**Designing a nanobody against a polar, acidic face of ATG12B**

Let me open with the chemical problem. The site is a stretch of helix and the loops beside it, and it is mixed in character: a few greasy side chains, two of them aromatic, sit among asparagines and two acids. A binder has to cover the grease, answer the negative charge and satisfy the polar groups, all at once. The target is ATG12B, a ubiquitin-like protein from the plant lineage Streptophyta; ATG12 proteins work in autophagy. The binder is a nanobody. Every structure and every outcome here comes from a predictive model, not from an experiment.

Target, ATG12B: MATESPNSVQKIVVHLRATGGAPILKQSKFKVSGSDKFANVIDFLRRQLHSDSLFVYVNSAFSPNPDESVIDLYNNFGFDGKLVVNYACSMAWG

Starting nanobody: DVQLQASGGGSVQAGGSLRLSCVASQNISSFSGHGWYRQVPGSQRERVALIYKGRTFYAGSVEGRFTISRDNAKNSIYLQMNNLKPEDSAVYYCRAVRYGPYWGQGTQVTVSS

Structure prediction before any mutation:
């Protein structure tokens, strides 16, 4: 519950979850700097999946702007020290 | 740094309504997100409602019954709670995000059947 974070860059655990039949990555958790842009997560997924079609979202269906910072997304949508990022190669979910 | 003061809790019978208010000590237009969370003893806080950069998000259990809103002129965030159910009983916390999170003190909501 303490919120007096240091003034430095906070590391965020990103947990990638496959949805819609997308390939399950061998390494699904990694740390990023909170100051990184969400584009870095998207770029990582593109390199790993080699897919022409990629949807990346948080919560149930919100696709963040690539320019948003990971720390901001974590503090709004994350929990328990991690940000869950869902990905799909098609829009097969509701 | 940022102070959030939540109020408006109370006791109400099932089917009733309450409106929670959260007043910020600083201009809320500079924050990326504002939310309401709730907690029953022994459980983690759960997000009930969130405004993130102009978009609203709700927990499925409250969708259609609760409405989050903000008034920048009054530095205030509101949660309108309609058709309350006993399972909505909890301590409710407001939260604001600017780089890091800030929390208000809780306000108790009790819904009796």
């Amino acid at each position: 519950m303490a919120t007096e974070s240091p003034n430095s860059v906070q590391k965020i655990v990103v947990h990638l979850r496959a949805t819609g039949g997308a390939p399950i990555l061998k390494q699904s958790k990694f740390k990023v700097s909170g100051s990184d842009k969400f584009a870095n997560v998207i770029d990582f997924l593109r390199r790993q999946l080699h897919s022409d079609s990629l949807f990346v979202y948080v919560n149930s269906a919100f696709s963040p702007n690539p320019d948003e910072s990971v720390i901001d997304l974590y503090n709004n949508f994350g929990f328990d020290g991690k940000l869950v990022v869902n990905y799909a190669c098609s829009m097969a979910w509701g | 740094d940022v102070q959030l003061q939540a109020s408006g809790g109370g006791s109400v019978q099932a089917g009733g309504s309450l409106r929670l208010s959260c007043v910020a000590s600083q201009n809320i237009s500079s924050f990326s997100g504002h939310g309401w969370y709730r907690q029953v003893p022994g459980s983690q806080r759960e997000r009930v409602a969130l405004i993130y950069k102009g978009r609203t998000f709700y927990a499925g259990s409250v969708e259609g019954r609760f409405t989050i809103s903000r008034d920048n002129a009054k530095n205030s965030i509101y949660l309108q709670m309609n058709n309350l159910k006993p399972e909505d009983s909890a301590v409710y916390y407001c939260r604001a995000v600017r780089y890091g999170p800030y929390w208000g003190q809780g306000t108790q909501v009790t819904v009796s059947s």

Numbering simply runs along each chain as shown, not by an antibody scheme. On the target, F62, L73 and F77 supply the grease, E68 and D72 the charge, and N59, N75 and N76 much of the polarity. On the binder, CDR2 does most of the covering: L50, Y52, R55 and F57 lie against the phenylalanines, while K53 pairs with E68. S32 in CDR1 hydrogen-bonds D72 and N76, framework R47 reaches N59 and the backbone of N76, and CDR3 runs along N75 and N76. This is our first template.

1. Step 1 is Y52F/G100R, one mutation in CDR2 and one in CDR3. We score the variant, and the predicted verdict is beneficial. Y52 lies over F62, E68, L73, N76 and F77 and hydrogen-bonds E68. F52 gives up that bond but keeps all five neighbors, and the binder's K53 now also rests against E68. R100, like G100, only grazes N75. Perhaps this greasy spot has little need of the hydroxyl, but the pair is not separated. Both mutations enter the template.

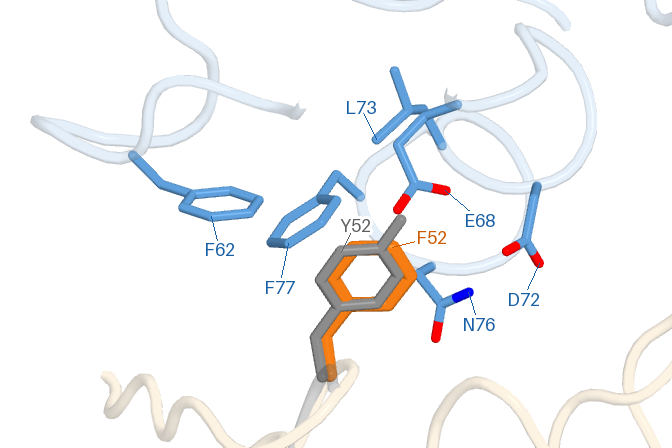
Close-up of Y52F with target residues F62, E68, D72, L73, N76 and F77; the old side chain is gray, the new one orange and the target blue. The close-ups each come from a single predicted structure, whose polar contacts are dashed; the description keeps to bonds found in a majority of the models.

2. Step 2 is S32N, in CDR1. In this model, the mutation appears to leave the binder worse at binding the target. Both side chains hydrogen-bond the target's D72 and N76, so the direct contacts survive. What disappears is nearby: the binder's K53 loses its salt bridge with D72. Asparagine is bulkier than serine, and that may disturb the neighborhood. The template stays as it was.

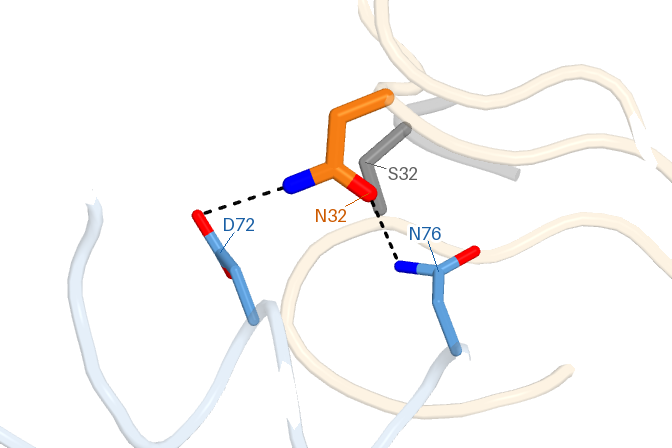
Close-up of S32N with target residues D72 and N76.

3. Step 3 is K53N, in CDR2. Against the template, it is predicted to leave a poorer binder. K53 forms salt bridges with both of the target's acids, E68 and D72, and lies along E68. N53 keeps only a hydrogen bond to E68. The likely reason is charge: asparagine is polar but neutral, so it cannot answer two acids as lysine does. K53 stays.

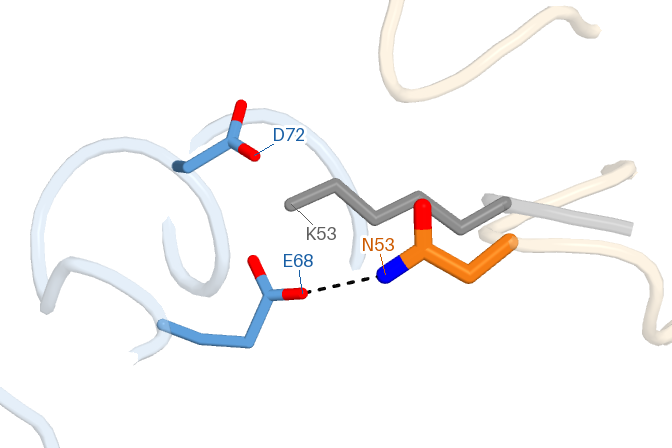
Close-up of K53N with target residues E68 and D72.

4. Step 4 is L50V, at the start of CDR2. What happens to predicted binding is that it goes down. L50 rests against the target's N76 and F77; V50 reaches only F77. The binder's R47 also loses its hydrogen bond to the backbone of N76. Valine is the smaller side chain, which plausibly explains the thinner coverage. The template keeps L50.

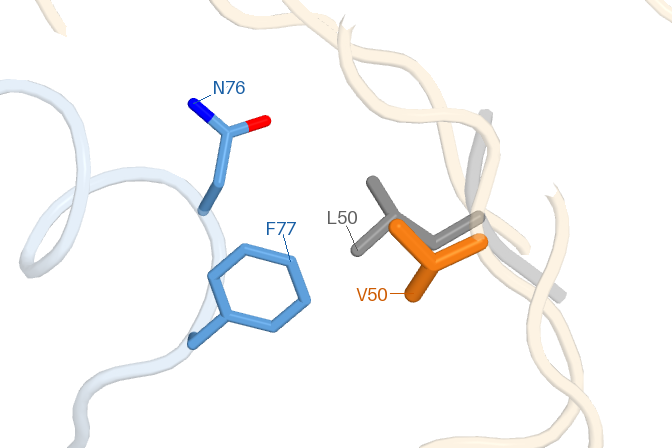
Close-up of L50V with target residues N76 and F77.

5. Step 5 is L50I/F52H, two mutations in CDR2. Versus the template, the variant is probably the weaker binder. I50 keeps F77 but not N76. H52 gains a hydrogen bond to D72, yet drops its contacts with E68 and L73, and K53 loses both its salt bridge with D72 and its contact along E68. A more polar ring may suit this greasy patch less well, but the two mutations arrive together, so neither can be blamed alone. Neither is kept.

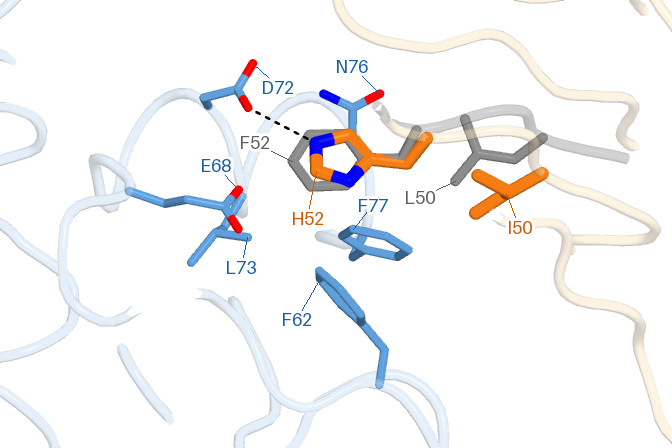
Close-up of F52H and L50I with target residues F62, E68, D72, L73, N76 and F77.

6. Step 6 is Y99F, in CDR3. We score it, and the predicted verdict is inconsequential. Residue 99 meets the target through its own backbone, which hydrogen-bonds N75 before and after. Since the side chain makes no listed contact, losing its hydroxyl would be expected to matter little. The template keeps Y99.

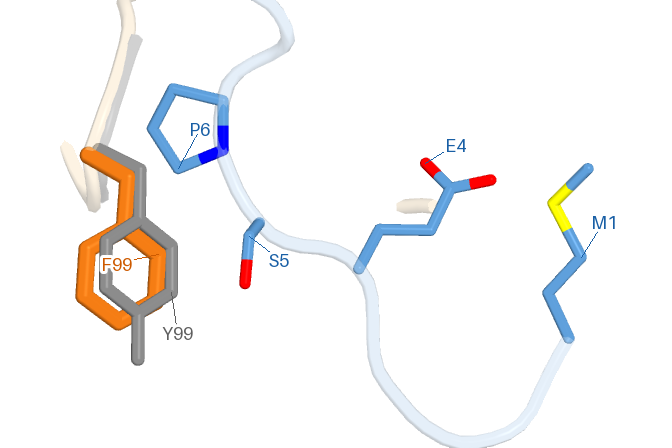
Close-up of Y99F with target residues M1, E4, S5 and P6.

7. Step 7 is F57D, towards the end of CDR2. In this model, the mutation appears to leave the binder better at binding the target. F57 lies against F62 and F77. D57 lets go of F77, keeps F62, and adds a hydrogen bond and close contact with N59. Around it, R55 now hydrogen-bonds the backbone of S63, while S32 loses D72 and R47 loses its hydrogen bonds. A polar side chain plausibly suits the asparagine here. D57 joins the template.

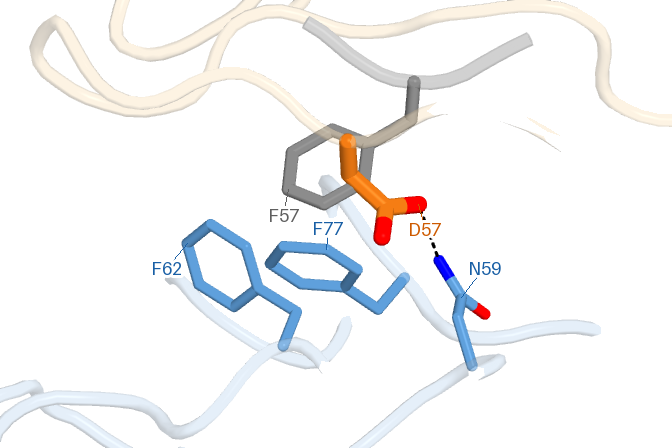
Close-up of F57D with target residues N59, F62 and F77.

8. Step 8 is F52W, in CDR2. Against the template, it is predicted to leave a much poorer binder. W52 still covers F62, E68, L73, N76 and F77, and adds P64, but it loses D72. K53 also loses its salt bridge with D72 and its contact along E68. Tryptophan is aromatic too, so size is the likelier trouble: the extra bulk may displace its neighbors. F52 stays.

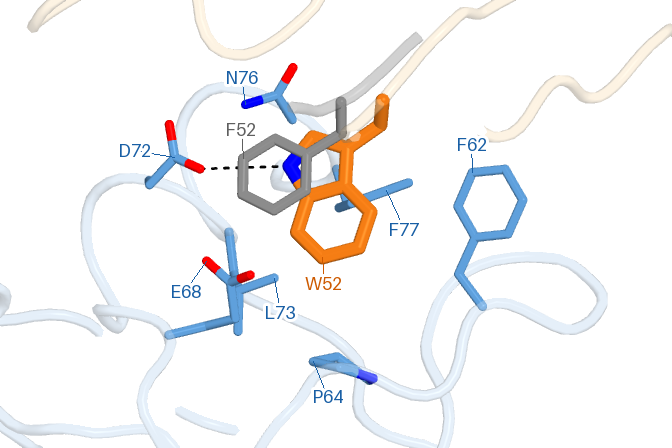
Close-up of F52W with target residues F62, P64, E68, D72, L73, N76 and F77.

9. Step 9 is G33L, in CDR1. What happens to predicted binding is that it goes down, and by a lot. G33 just grazes the target's N76. With L33 the model no longer places the residue reliably, so there are no new contacts to interpret. Glycine has no side chain and leucine a bulky one, so crowding is a reasonable suspicion. The template keeps G33.

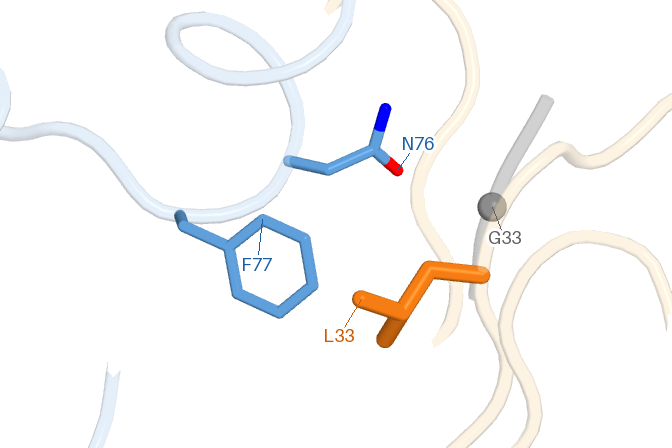
Close-up of G33L with target residues N76 and F77.

10. Step 10 is Y58W/R95S, in CDR2 and CDR3. Versus the template, the variant is probably a far weaker binder. Y58 makes only slight contact with S60, whereas R95 hydrogen-bonds the backbone of N75 and N76. In the variant neither position is placed with confidence. Serine is much shorter than arginine and may not span the same distance, but the pair cannot be untangled. Neither mutation is kept.

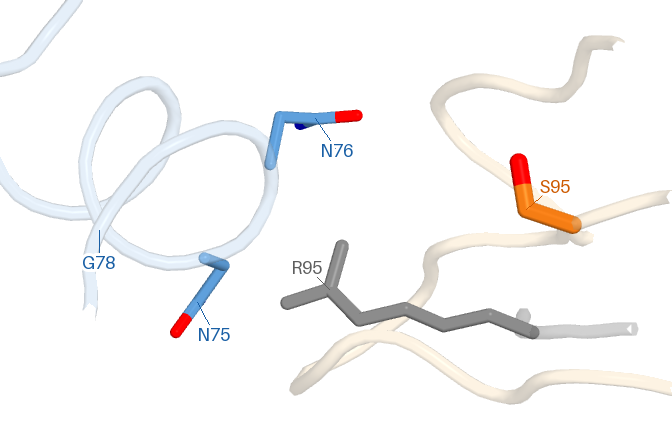
Close-up of R95S with target residues N75, N76 and G78.

11. Step 11 is L50S/D57N, both in CDR2. We score the variant, and the predicted verdict is strongly detrimental. L50 rests on F77, and S50 scarcely reaches it. D57 holds N59 by a hydrogen bond and also touches F62; N57 keeps only F62. Serine offers little greasy surface to a phenylalanine, which may be part of the story, but the shares of the two mutations are unknown. The template is unchanged.

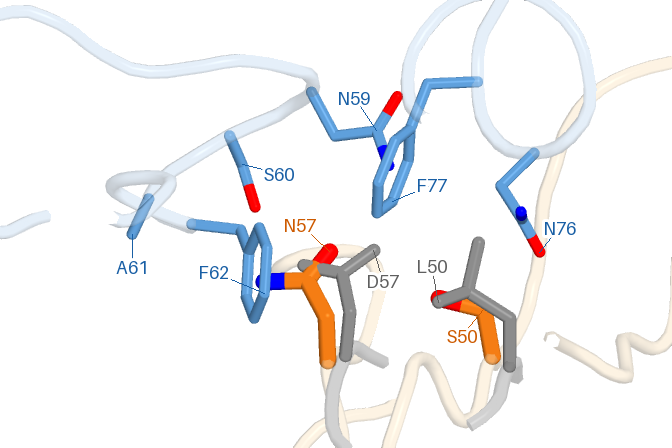
Close-up of D57N and L50S with target residues N59, S60, A61, F62, N76 and F77.

12. Step 12 is L50I/R55K, again within CDR2. In this model, the pair appears to leave the binder far worse at binding the target. I50 touches F77 just as L50 does. K55 stays against F62 but loses the hydrogen bond to the backbone of S63, and D57 loses F62. New contacts to D72, N75 and F79 appear elsewhere without rescuing the prediction. Lysine keeps the charge but not arginine's several hydrogen-bonding groups, a possible factor. Neither mutation is carried forward.

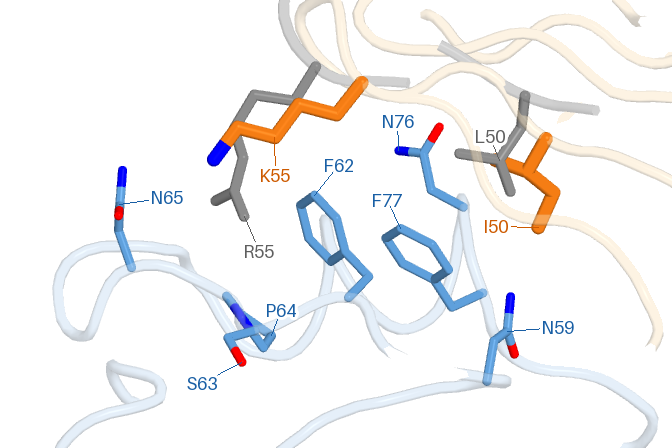
Close-up of R55K and L50I with target residues N59, F62, S63, P64, N65, N76 and F77.

13. Step 13 is F52L, in CDR2. Against the template, it is predicted to leave a much poorer binder. F52 covers F62, E68, D72, L73, N76 and F77. For L52 the model gives no placement we can trust, so the new contacts stay unknown. Leucine is greasy but not aromatic, which suggests that the flat ring matters here. F52 stays.

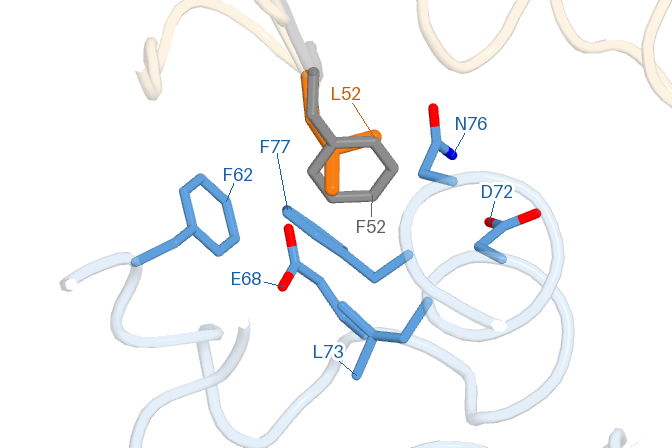
Close-up of F52L with target residues F62, E68, D72, L73, N76 and F77.

14. Step 14 is R55I, in CDR2. What happens to predicted binding is that it drops sharply. I55 still lies against F62, but the hydrogen bond to the backbone of S63 is gone. K53 loses its salt bridge with D72, and D57 trades its contact with F62 for a hydrogen bond to S60. Isoleucine can supply grease but no polar group, so it probably does only half of arginine's job. R55 stays.

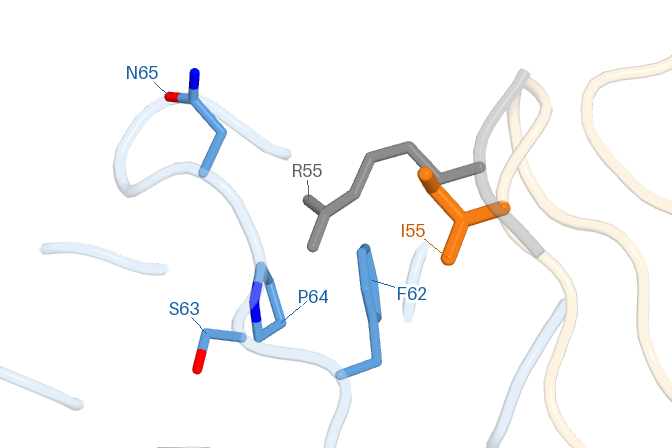
Close-up of R55I with target residues F62, S63, P64 and N65.

15. Step 15 is P101L, in CDR3. Versus the template, the variant is probably a far weaker binder. Yet P101 and L101 alike only brush N75, and the one listed loss is D57's contact with F62. These contacts don't account for so large a fall. Proline is unusually rigid, so a change in loop shape is possible, but that is a guess. P101 stays.

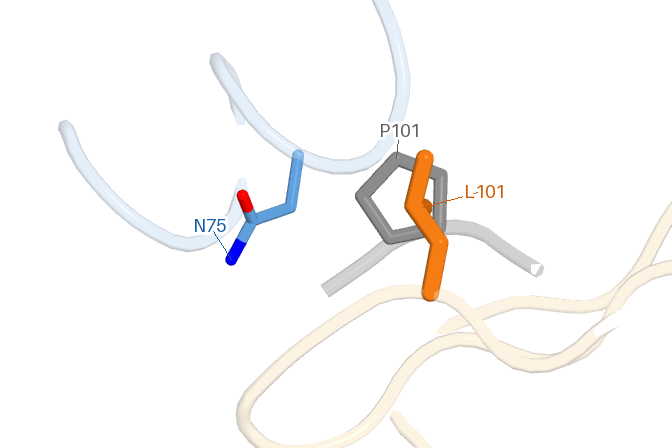
Close-up of P101L with target residue N75.

16. Step 16 is L50I, on its own in CDR2. We score it, and the predicted verdict is beneficial. L50 rests on F77, and so does I50; no other contact is listed as changing. The two side chains are equally greasy and differ in shape, so a slightly better fit is conceivable, but the contacts themselves do not explain the gain. I50 enters the template.

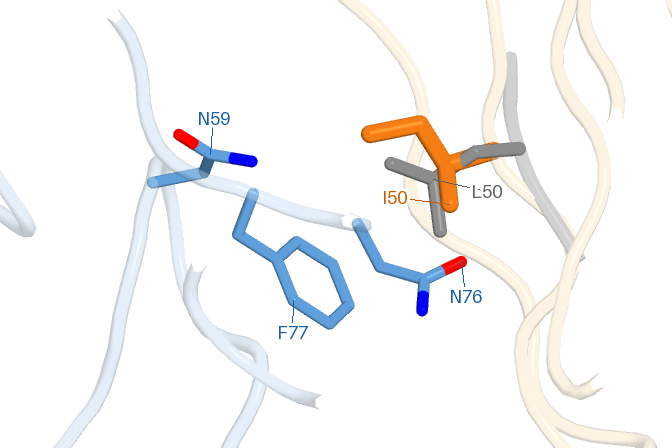
Close-up of L50I with target residues N59, N76 and F77.

17. Step 17 is Y99N, in CDR3. In this model, the mutation appears to leave the binder no better or worse at binding the target. The backbone of residue 99 hydrogen-bonds N75 in both versions, and D57 gains a contact with F77 that brings no predicted benefit. As the bond is not the side chain's, a swap here would be expected to be tolerated. The template keeps Y99.

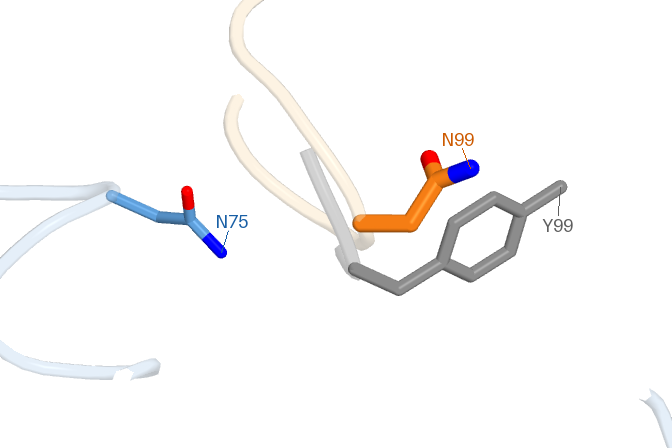
Close-up of Y99N with target residue N75.

So the best design is the template from step 16, carrying Y52F, G100R, F57D and L50I. It is predicted to be a far better binder than the starting nanobody, and the model is confident of its interface.

Final nanobody: DVQLQASGGGSVQAGGSLRLSCVASQNISSFSGHGWYRQVPGSQRERVAIIFKGRTDYAGSVEGRFTISRDNAKNSIYLQMNNLKPEDSAVYYCRAVRYRPYWGQGTQVTVSS

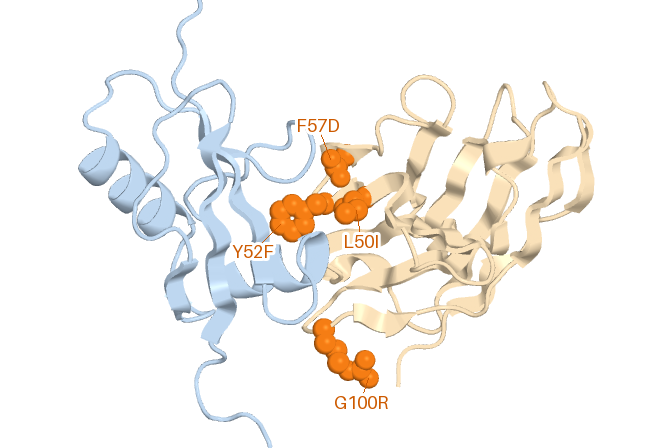
The whole final complex, with the target pale blue, the binder pale orange and the side chains that differ from the start shown as orange spheres.

What does this target want from a binder? The predictions favor a flat, greasy aromatic at position 52, over F62, L73 and F77: phenylalanine holds up, while tryptophan and leucine fare far worse, and histidine does poorly in a pair. Position 53 wants a positive charge for E68 and D72. Position 55 wants arginine, which combines contact with F62 and a hydrogen bond to the backbone of S63; isoleucine fails alone, and lysine fails alongside L50I.

At position 50 a medium-sized greasy side chain suits F77. Isoleucine is favored in the final setting, though it sat in two losing pairs; valine looks too small, and serine loses in company. At 57, aspartate beside N59 beats phenylalanine, and asparagine is doubtful, having been tried only in a pair. Serine suits position 32, next to D72 and N76.

In CDR3, R95 and V97 hold N75 and N76, though V97 is never varied and R95 only in a pair. Position 99 works through its backbone and tolerates change. The things to avoid, on these predictions, are bulk at G33, replacing P101 with leucine, and giving up the positive charge that faces the acids.